Side-chain replacements in a minibinder against a Microbacterium DUF3060 protein

The target is a DUF3060 domain-containing protein from Microbacterium, possibly just one domain of it: MTVDPNPSTPAADPGSLSCGDGGSQSVSGSEQTVRVTGTCAELTVSGSALTVDASTATVGTLRISGDRARVVAGGIEVLVVQGNDGAVESAAGIGSVDLSGDRTTVQAAGAIAAATVRGQDNAVRAVGGIGSMTVEGRGNQVG

The starting binder has 94 residues: SLLFDPGISFEDLSPEVKKLFKKFKEDPKGFQKLHKDFNKKEPDDEEGVDIFLKLVKEHFPDVSEKALKDLRDLLKKHGVHDVMVFIMNFLLSD

The two are predicted to dock like this:
Amino acid sequence: MTVDPNPSTPAADPGSLSCGDGGSQSVSGSEQTVRVTGTCAELTVSGSALTVDASTATVGTLRISGDRARVVAGGIEVLVVQGNDGAVESAAGIGSVDLSGDRTTVQAAGAIAAATVRGQDNAVRAVGGIGSMTVEGRGNQVG
Amino acid sequence: SLLFDPGISFEDLSPEVKKLFKKFKEDPKGFQKLHKDFNKKEPDDEEGVDIFLKLVKEHFPDVSEKALKDLRDLLKKHGVHDVMVFIMNFLLSD
């Protein structure tokens, strides 16, 4: 008796969240990938080794705590990063960046109006330039 | 460095799509407005192709019809999400 191959099993969806028009979302846990869509007033990423694909979302305030976060967003007005070993990319500018951990990279395809960077070995780059900077600690590359 | 790899190579894009994406890089505020308008609509995958193309015409009205046809093929092949990630990575590149 030969059974036809089963239809492919859909890959488990680790989560897809919508902010709708101005809602807020929270992503937590560890070693998970989550897609976020819509216009978020606030998006909070907490936990460890979280990957957040918000490339088709626009985010008012993005808050990242914990370590090894990887976040891509369509746009960010306010970025607050309080963990280590993170990476954040924005397809647009970022209004302000407040980065207080280590070994974290932030890149924006537009301008960053203000960047405050404390800690060590961080990198902040804006293709459209950075308006004002406060840089403390060692090994930071801002500009 | 790239956080996501959409599996699209710049060298494999048609000349008309390359020209269009270079225009996005030359006018990142224009692309940013287009991207924001797209995100507000939250289209499903099929709606997304037509909506993205409409927004390209609205925000970059000098785009050629050949560019739009080639871009439609790219969007259908890879999905709007992956093409959007590619564009974002291209805007970030030197």

The site spans a series of strands and their adjoining loops. Small target residues such as S55, T56, V72 and A91 lie among the charged R35, D53, R70, E89 and R125. The binder meets this surface with its N-terminal loop, its second and fifth helices, and the loops following those helices. All structures and binding changes here come from computation, and none has been observed experimentally. Each candidate is compared with the parent sequence, meaning the best design up to that point.

The first candidate is N89R, in the binder's fifth helix, where the asparagine only grazes target E89. It is likely a major setback. No reliable bound arrangement emerges, so although arginine looks like a natural partner for glutamate, the contacts cannot explain the result.

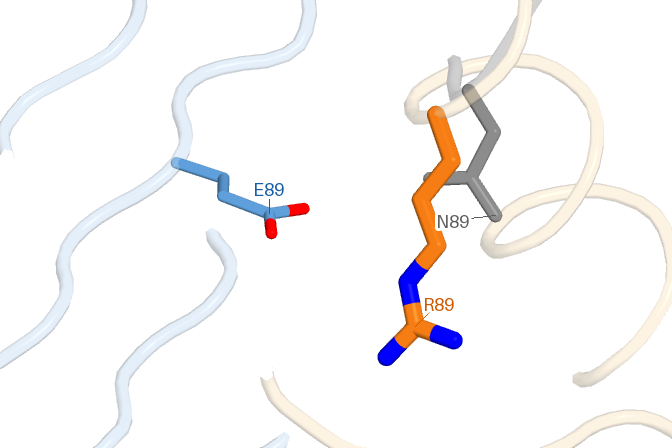
N89R beside target E89, with the old side chain in gray, the new one in orange and target residues in blue. Only one of the repeated predictions is pictured each time, with dashes for its possible hydrogen bonds; only those that persist from model to model count as bonds in the text.

Next is F4V/M88L. Binder F4, in the N-terminal loop, rests on target T51, D53 and V72, while M88, in the fifth helix, lies against target S55, V72 and A91. The pair appears to impair predicted binding severely, leaving no trustworthy complex. Both replacements stay hydrophobic but change shape, and either could be responsible.

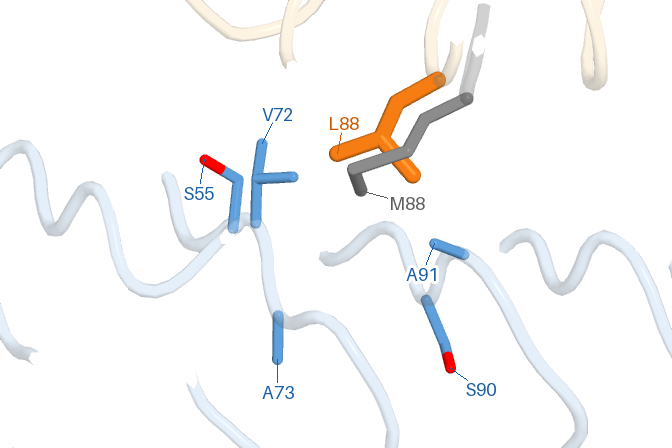
M88L with target S55, V72 and A91.

F38D/S93Y changes a second-helix residue that brushes target T56 and a tail residue that brushes target R125. Versus the parent sequence, it is predicted to bind far worse, and its placement is uncertain. Trading an aromatic ring for a charge might unsettle the helix, but the tyrosine's effect cannot be separated out.

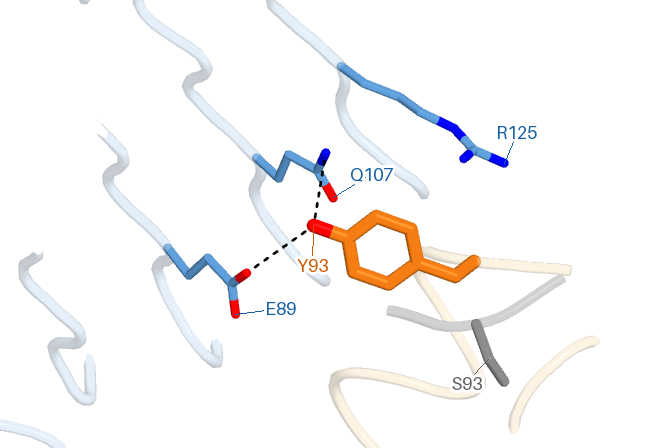
S93Y with target E89, Q107 and R125.

In S1N/V85Q, the binder's first residue starts out just within reach of target E89 and Q107, and V85, in the fifth helix, skims target S55. The modelled variant is seemingly a much weaker binder, with no dependable docking. Such faint original contacts do little to explain the loss.

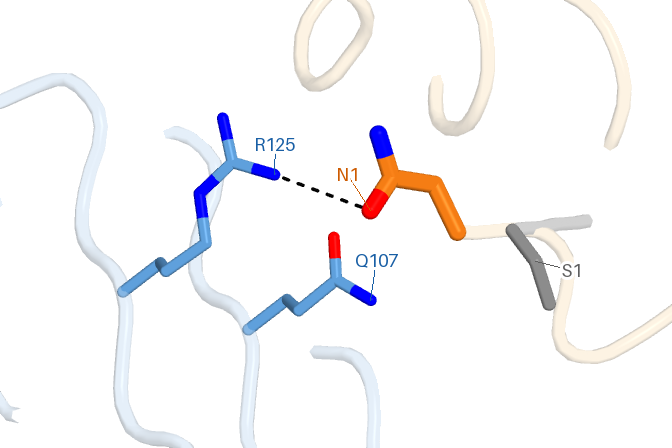
S1N with target Q107 and R125.

M88V alters only the methionine lying against target S55, V72 and A91. With it, the predicted affinity rises. Valine keeps V72 and A91 but gives up S55. Elsewhere, binder F38 settles onto target T56, and binder H81 loses its hydrogen bonds to target D53 and S55. A compact hydrophobic group may suit this shallow patch better than a long, flexible one. M88V becomes the parent sequence.

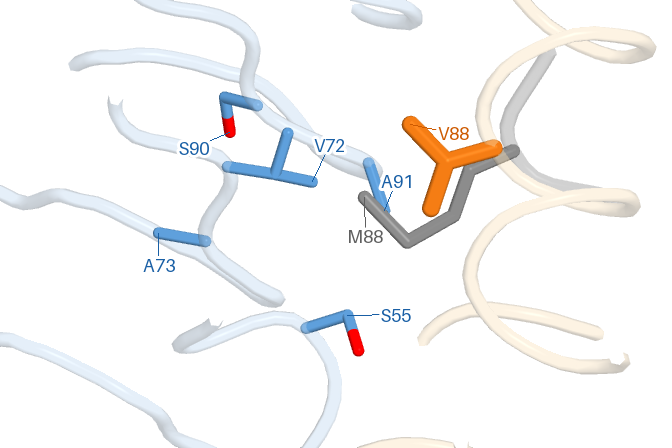
M88V with target S55, V72 and A91.

D45E lengthens an acidic side chain in the binder's third helix that sits at the fringe of target R35. It is likely a setback. The glutamate is just as marginal a neighbor and forms no salt bridge, so the contacts offer no clear cause.

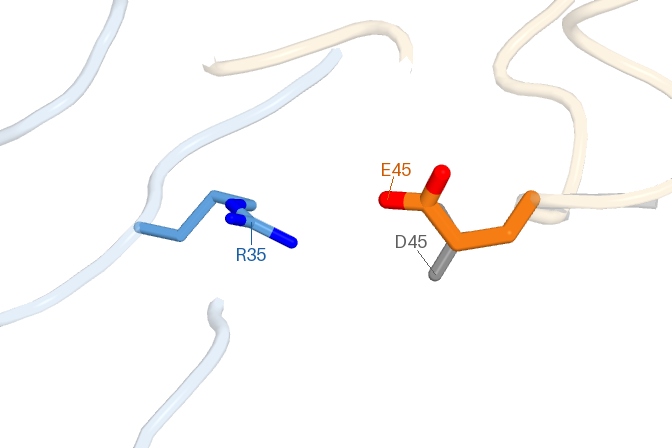
D45E beside target R35.

E42Q affects the loop after the second helix. Binder E42 hydrogen-bonds to target S18, T37 and the backbone of G38, and also nestles against the latter two. The replacement appears to weaken predicted binding drastically, and no convincing complex forms. Glutamine is nearly the same size, which suggests that these hydroxyl and backbone groups need the carboxylate, a stronger hydrogen-bond acceptor than an amide.

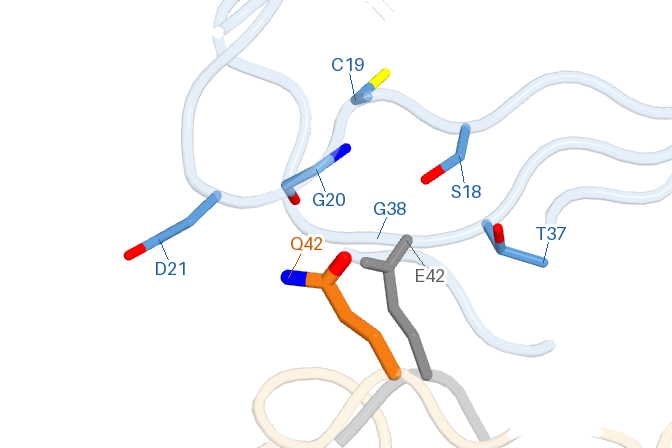
E42Q with target S18, T37 and G38.

Q32Y replaces a second-helix glutamine that leans on target A92. Against the parent sequence, it is expected to bind much worse, with no well-defined position on the target. A rigid ring may be too bulky beside this loop.

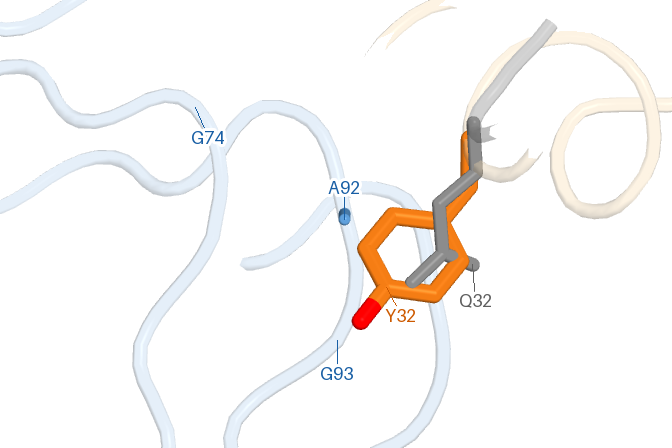
Q32Y with target G74, A92 and G93.

F4W/Q32W puts tryptophan at two binder positions. In the current parent, F4 covers target T51 to D53 and R70 to V72, and Q32 touches target A92. The modelled variant looks like a far weaker binder and cannot be placed with confidence. That fits a dislike of large rings at position 32, though the tryptophan at position 4 could also contribute.

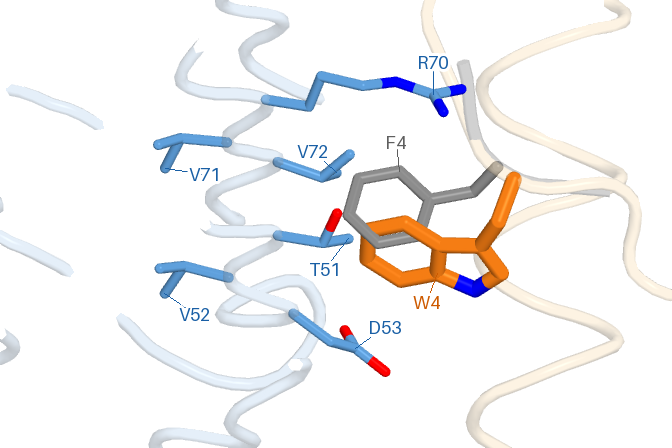
F4W with target T51, D53, R70 and V72.

V85A trims a fifth-helix residue in light contact with target D53 and S55. Computed affinity falls. Alanine stays loosely near the same residues, but binder H81 loses a hydrogen bond to target T56, binder L91 leaves target A109, and the backbone of binder L92 lets go of target R125. Valine may therefore help seat the whole helix.

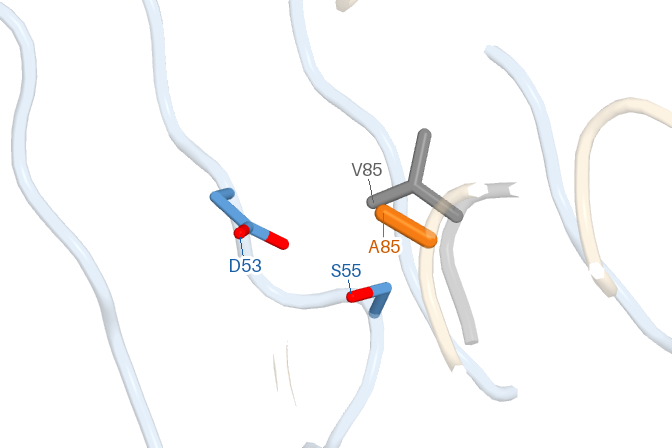
V85A with target D53 and S55.

The next candidate is N39L/L92D. Binder N39, in the second helix, contacts target T56 and A57 and hydrogen-bonds to T58. Binder L92, in the fifth, lies across target E89, Q107, A108 and A109, with a backbone hydrogen bond to R125. The combination is likely a large step backward, and yields no credible complex. Leucine cannot make side-chain hydrogen bonds, and aspartate would bring a negative charge near target E89, so either could be at fault.

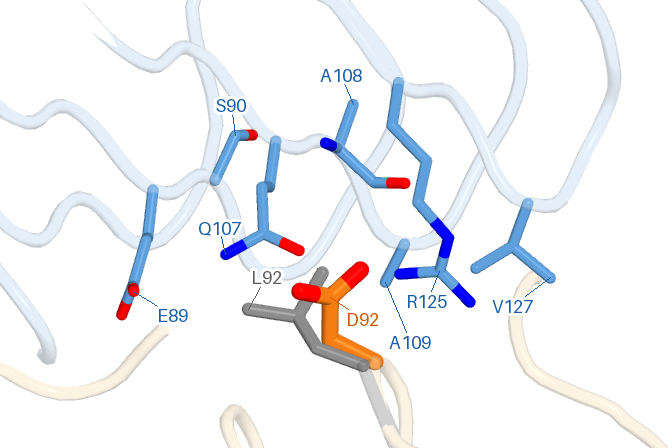
L92D overlaid on the parent's bound position, with target E89, Q107, A109 and R125.

S1A/H81Y changes the binder's first serine, still on the margin of target E89 and Q107, and the fifth-helix histidine that contacts target R35 and hydrogen-bonds to T56. It appears to harm predicted binding greatly, leaving the docking unresolved. Tyrosine may crowd the histidine's spot, but it is not tested alone.

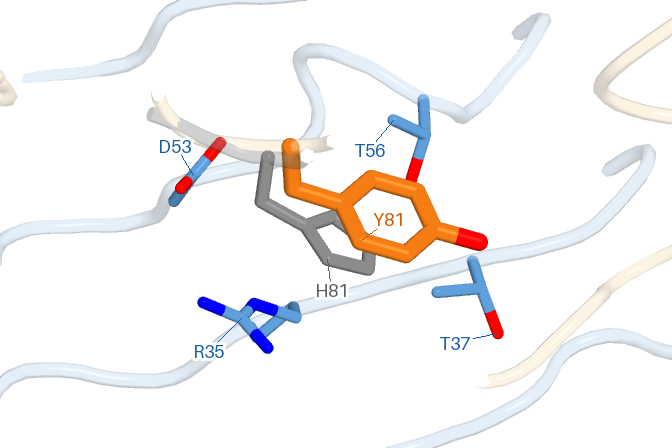
H81Y overlaid on the parent's bound position, with target R35, D53 and T56.

L3H/N89R replaces an N-terminal loop leucine resting on target R70 and A87, along with the asparagine at the edge of target E89. Versus the parent sequence, it is predicted to bind better. Binder H3 has no lasting target contact, R89 lies along target E89 and forms a salt bridge with it, and binder L91 leaves target A109. The salt bridge is an attractive explanation, yet N89R alone fared very badly in the starting design. Its value may depend on L3H, M88V or both, and neither new replacement can take sole credit. Both are carried forward.

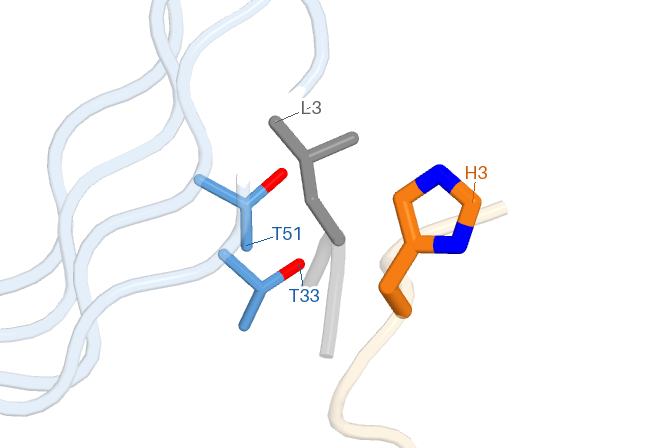
L3H with target T33 and T51, the earlier binder overlaid on the variant's bound position.

L92V shortens the binder leucine that spans target E89, Q107, A108 and A109 and bonds through its backbone to R125. The modelled variant is seemingly a stronger binder. Valine keeps the same packing partners without the R125 bond. Binder Q32 and N39 gain hydrogen bonds to the backbone of target A91 and G38, respectively, and binder H35 reaches target T56. Meanwhile, N39 gives up packing on target T56 and A57, and binder H81 loses its hydrogen bond to T56. The smaller side chain may let the binder settle into a better overall fit. L92V joins the parent sequence.

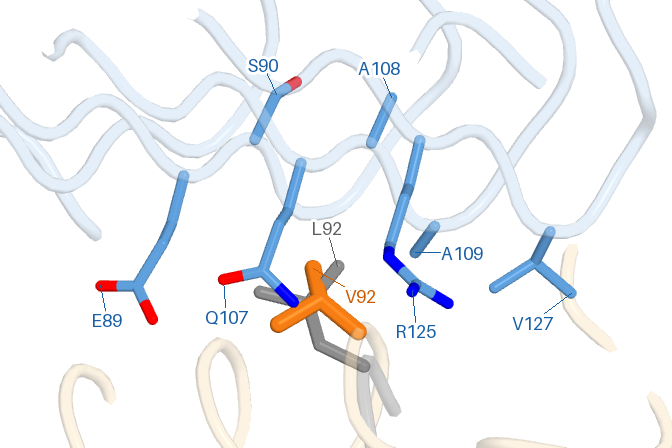
L92V with target E89, Q107, A108, A109 and R125.

F4Q/K77Y changes the binder phenylalanine, now on target T51, R70 and V72, and a fourth-helix lysine with no persistent target contact. With this pair, the predicted affinity stays about where it was. Q4 only grazes target T51, and Y77 makes no stable contact either. The ring at position 4 may be dispensable in this background, unless the tyrosine compensates indirectly. The parent is kept.

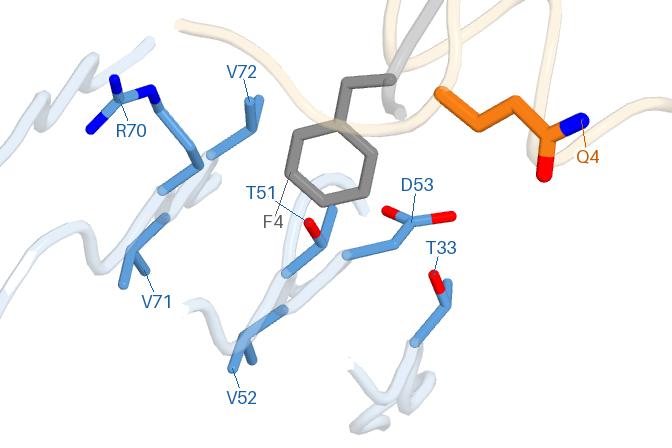
F4Q with target T51, R70 and V72.

H81T puts a smaller residue in place of the binder histidine touching target R35 and T56. It is likely a serious setback. Threonine retains R35 but loses T56. Binder N39 shifts from target G38 back toward T56 and A57, and binder Q32 loses its bond to the target A91 backbone. Histidine's reach and shape may help hold both helices in position.

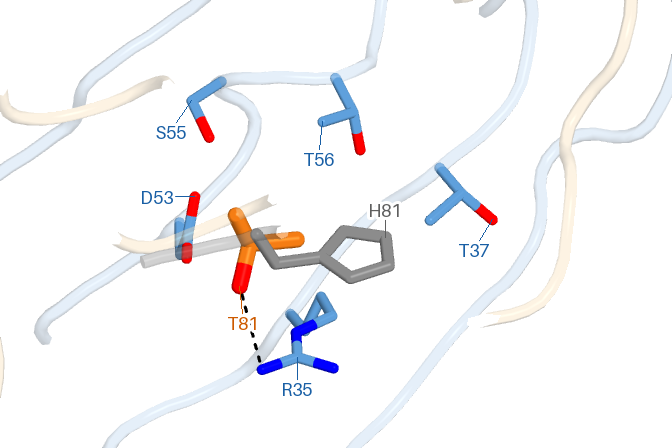
H81T with target R35 and T56.

F4Y adds a hydroxyl to the binder ring lying on target T51, R70 and V72. It appears to have essentially no effect on predicted binding. Tyrosine keeps T51 and R70 but loses V72, again suggesting some latitude here. F4 remains in the parent.

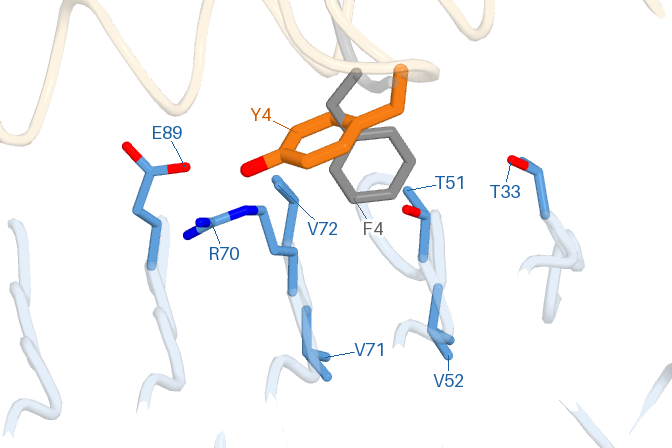
F4Y with target T51, R70 and V72.

E42H replaces the binder glutamate that hydrogen-bonds to target S18 and T37 and sits against T37 and G38. Compared with the parent sequence, it is predicted to bind far worse. Histidine touches target G20 and G38 but makes neither hydrogen bond. Binder N39 picks up target T56, while binder Q32, V85 and V88 lose their links to target A91, D53 and S90, respectively. As with glutamine, the likely problem is the missing carboxylate.

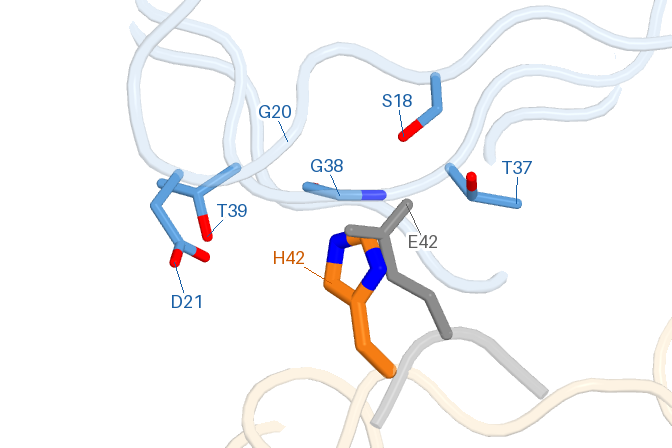
E42H with target S18, G20, T37 and G38.

The best design overall is L3H/M88V/N89R/L92V, which has a confidently modelled interface and is predicted to bind far better than the start: SLHFDPGISFEDLSPEVKKLFKKFKEDPKGFQKLHKDFNKKEPDDEEGVDIFLKLVKEHFPDVSEKALKDLRDLLKKHGVHDVMVFIVRFLVSD

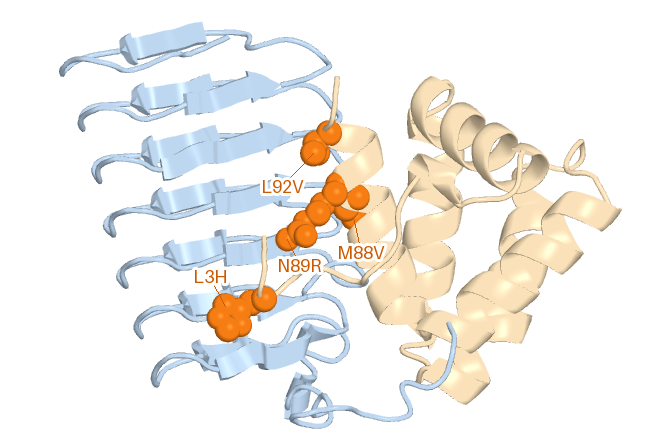
The final complex, with the target in pale blue, the binder in pale orange and the replaced side chains as orange spheres.

For this target, the predictions favor compact hydrophobic side chains along the binder's fifth helix: V85 on target D53 and V72, V88 on target V72 and E89 to A91, and V92 on target E89 and Q107 to A109. Smaller is not always better, since alanine at 85 loses ground. They also favor glutamate at binder position 42, bonding to target S18 and T37, and histidine at 81, against target R35 and T56. Arginine at 89 pairs with target E89, but is supported only alongside H3 and V88, and it sits close to the like-charged target R70.

In the second helix, the modelled interface uses polar Q32, H35 and N39 to hydrogen-bond to the target's loop backbone, while binder F38 and M84 cover target T56. In the tail, binder D94 forms a salt bridge with target R125. Several of these are never varied alone, so their importance is less certain. Binder position 4 seems to allow some freedom in the final background. The predictions argue against large aromatics at 32, removing the carboxylate at 42, lengthening D45 to glutamate and shrinking H81 to threonine.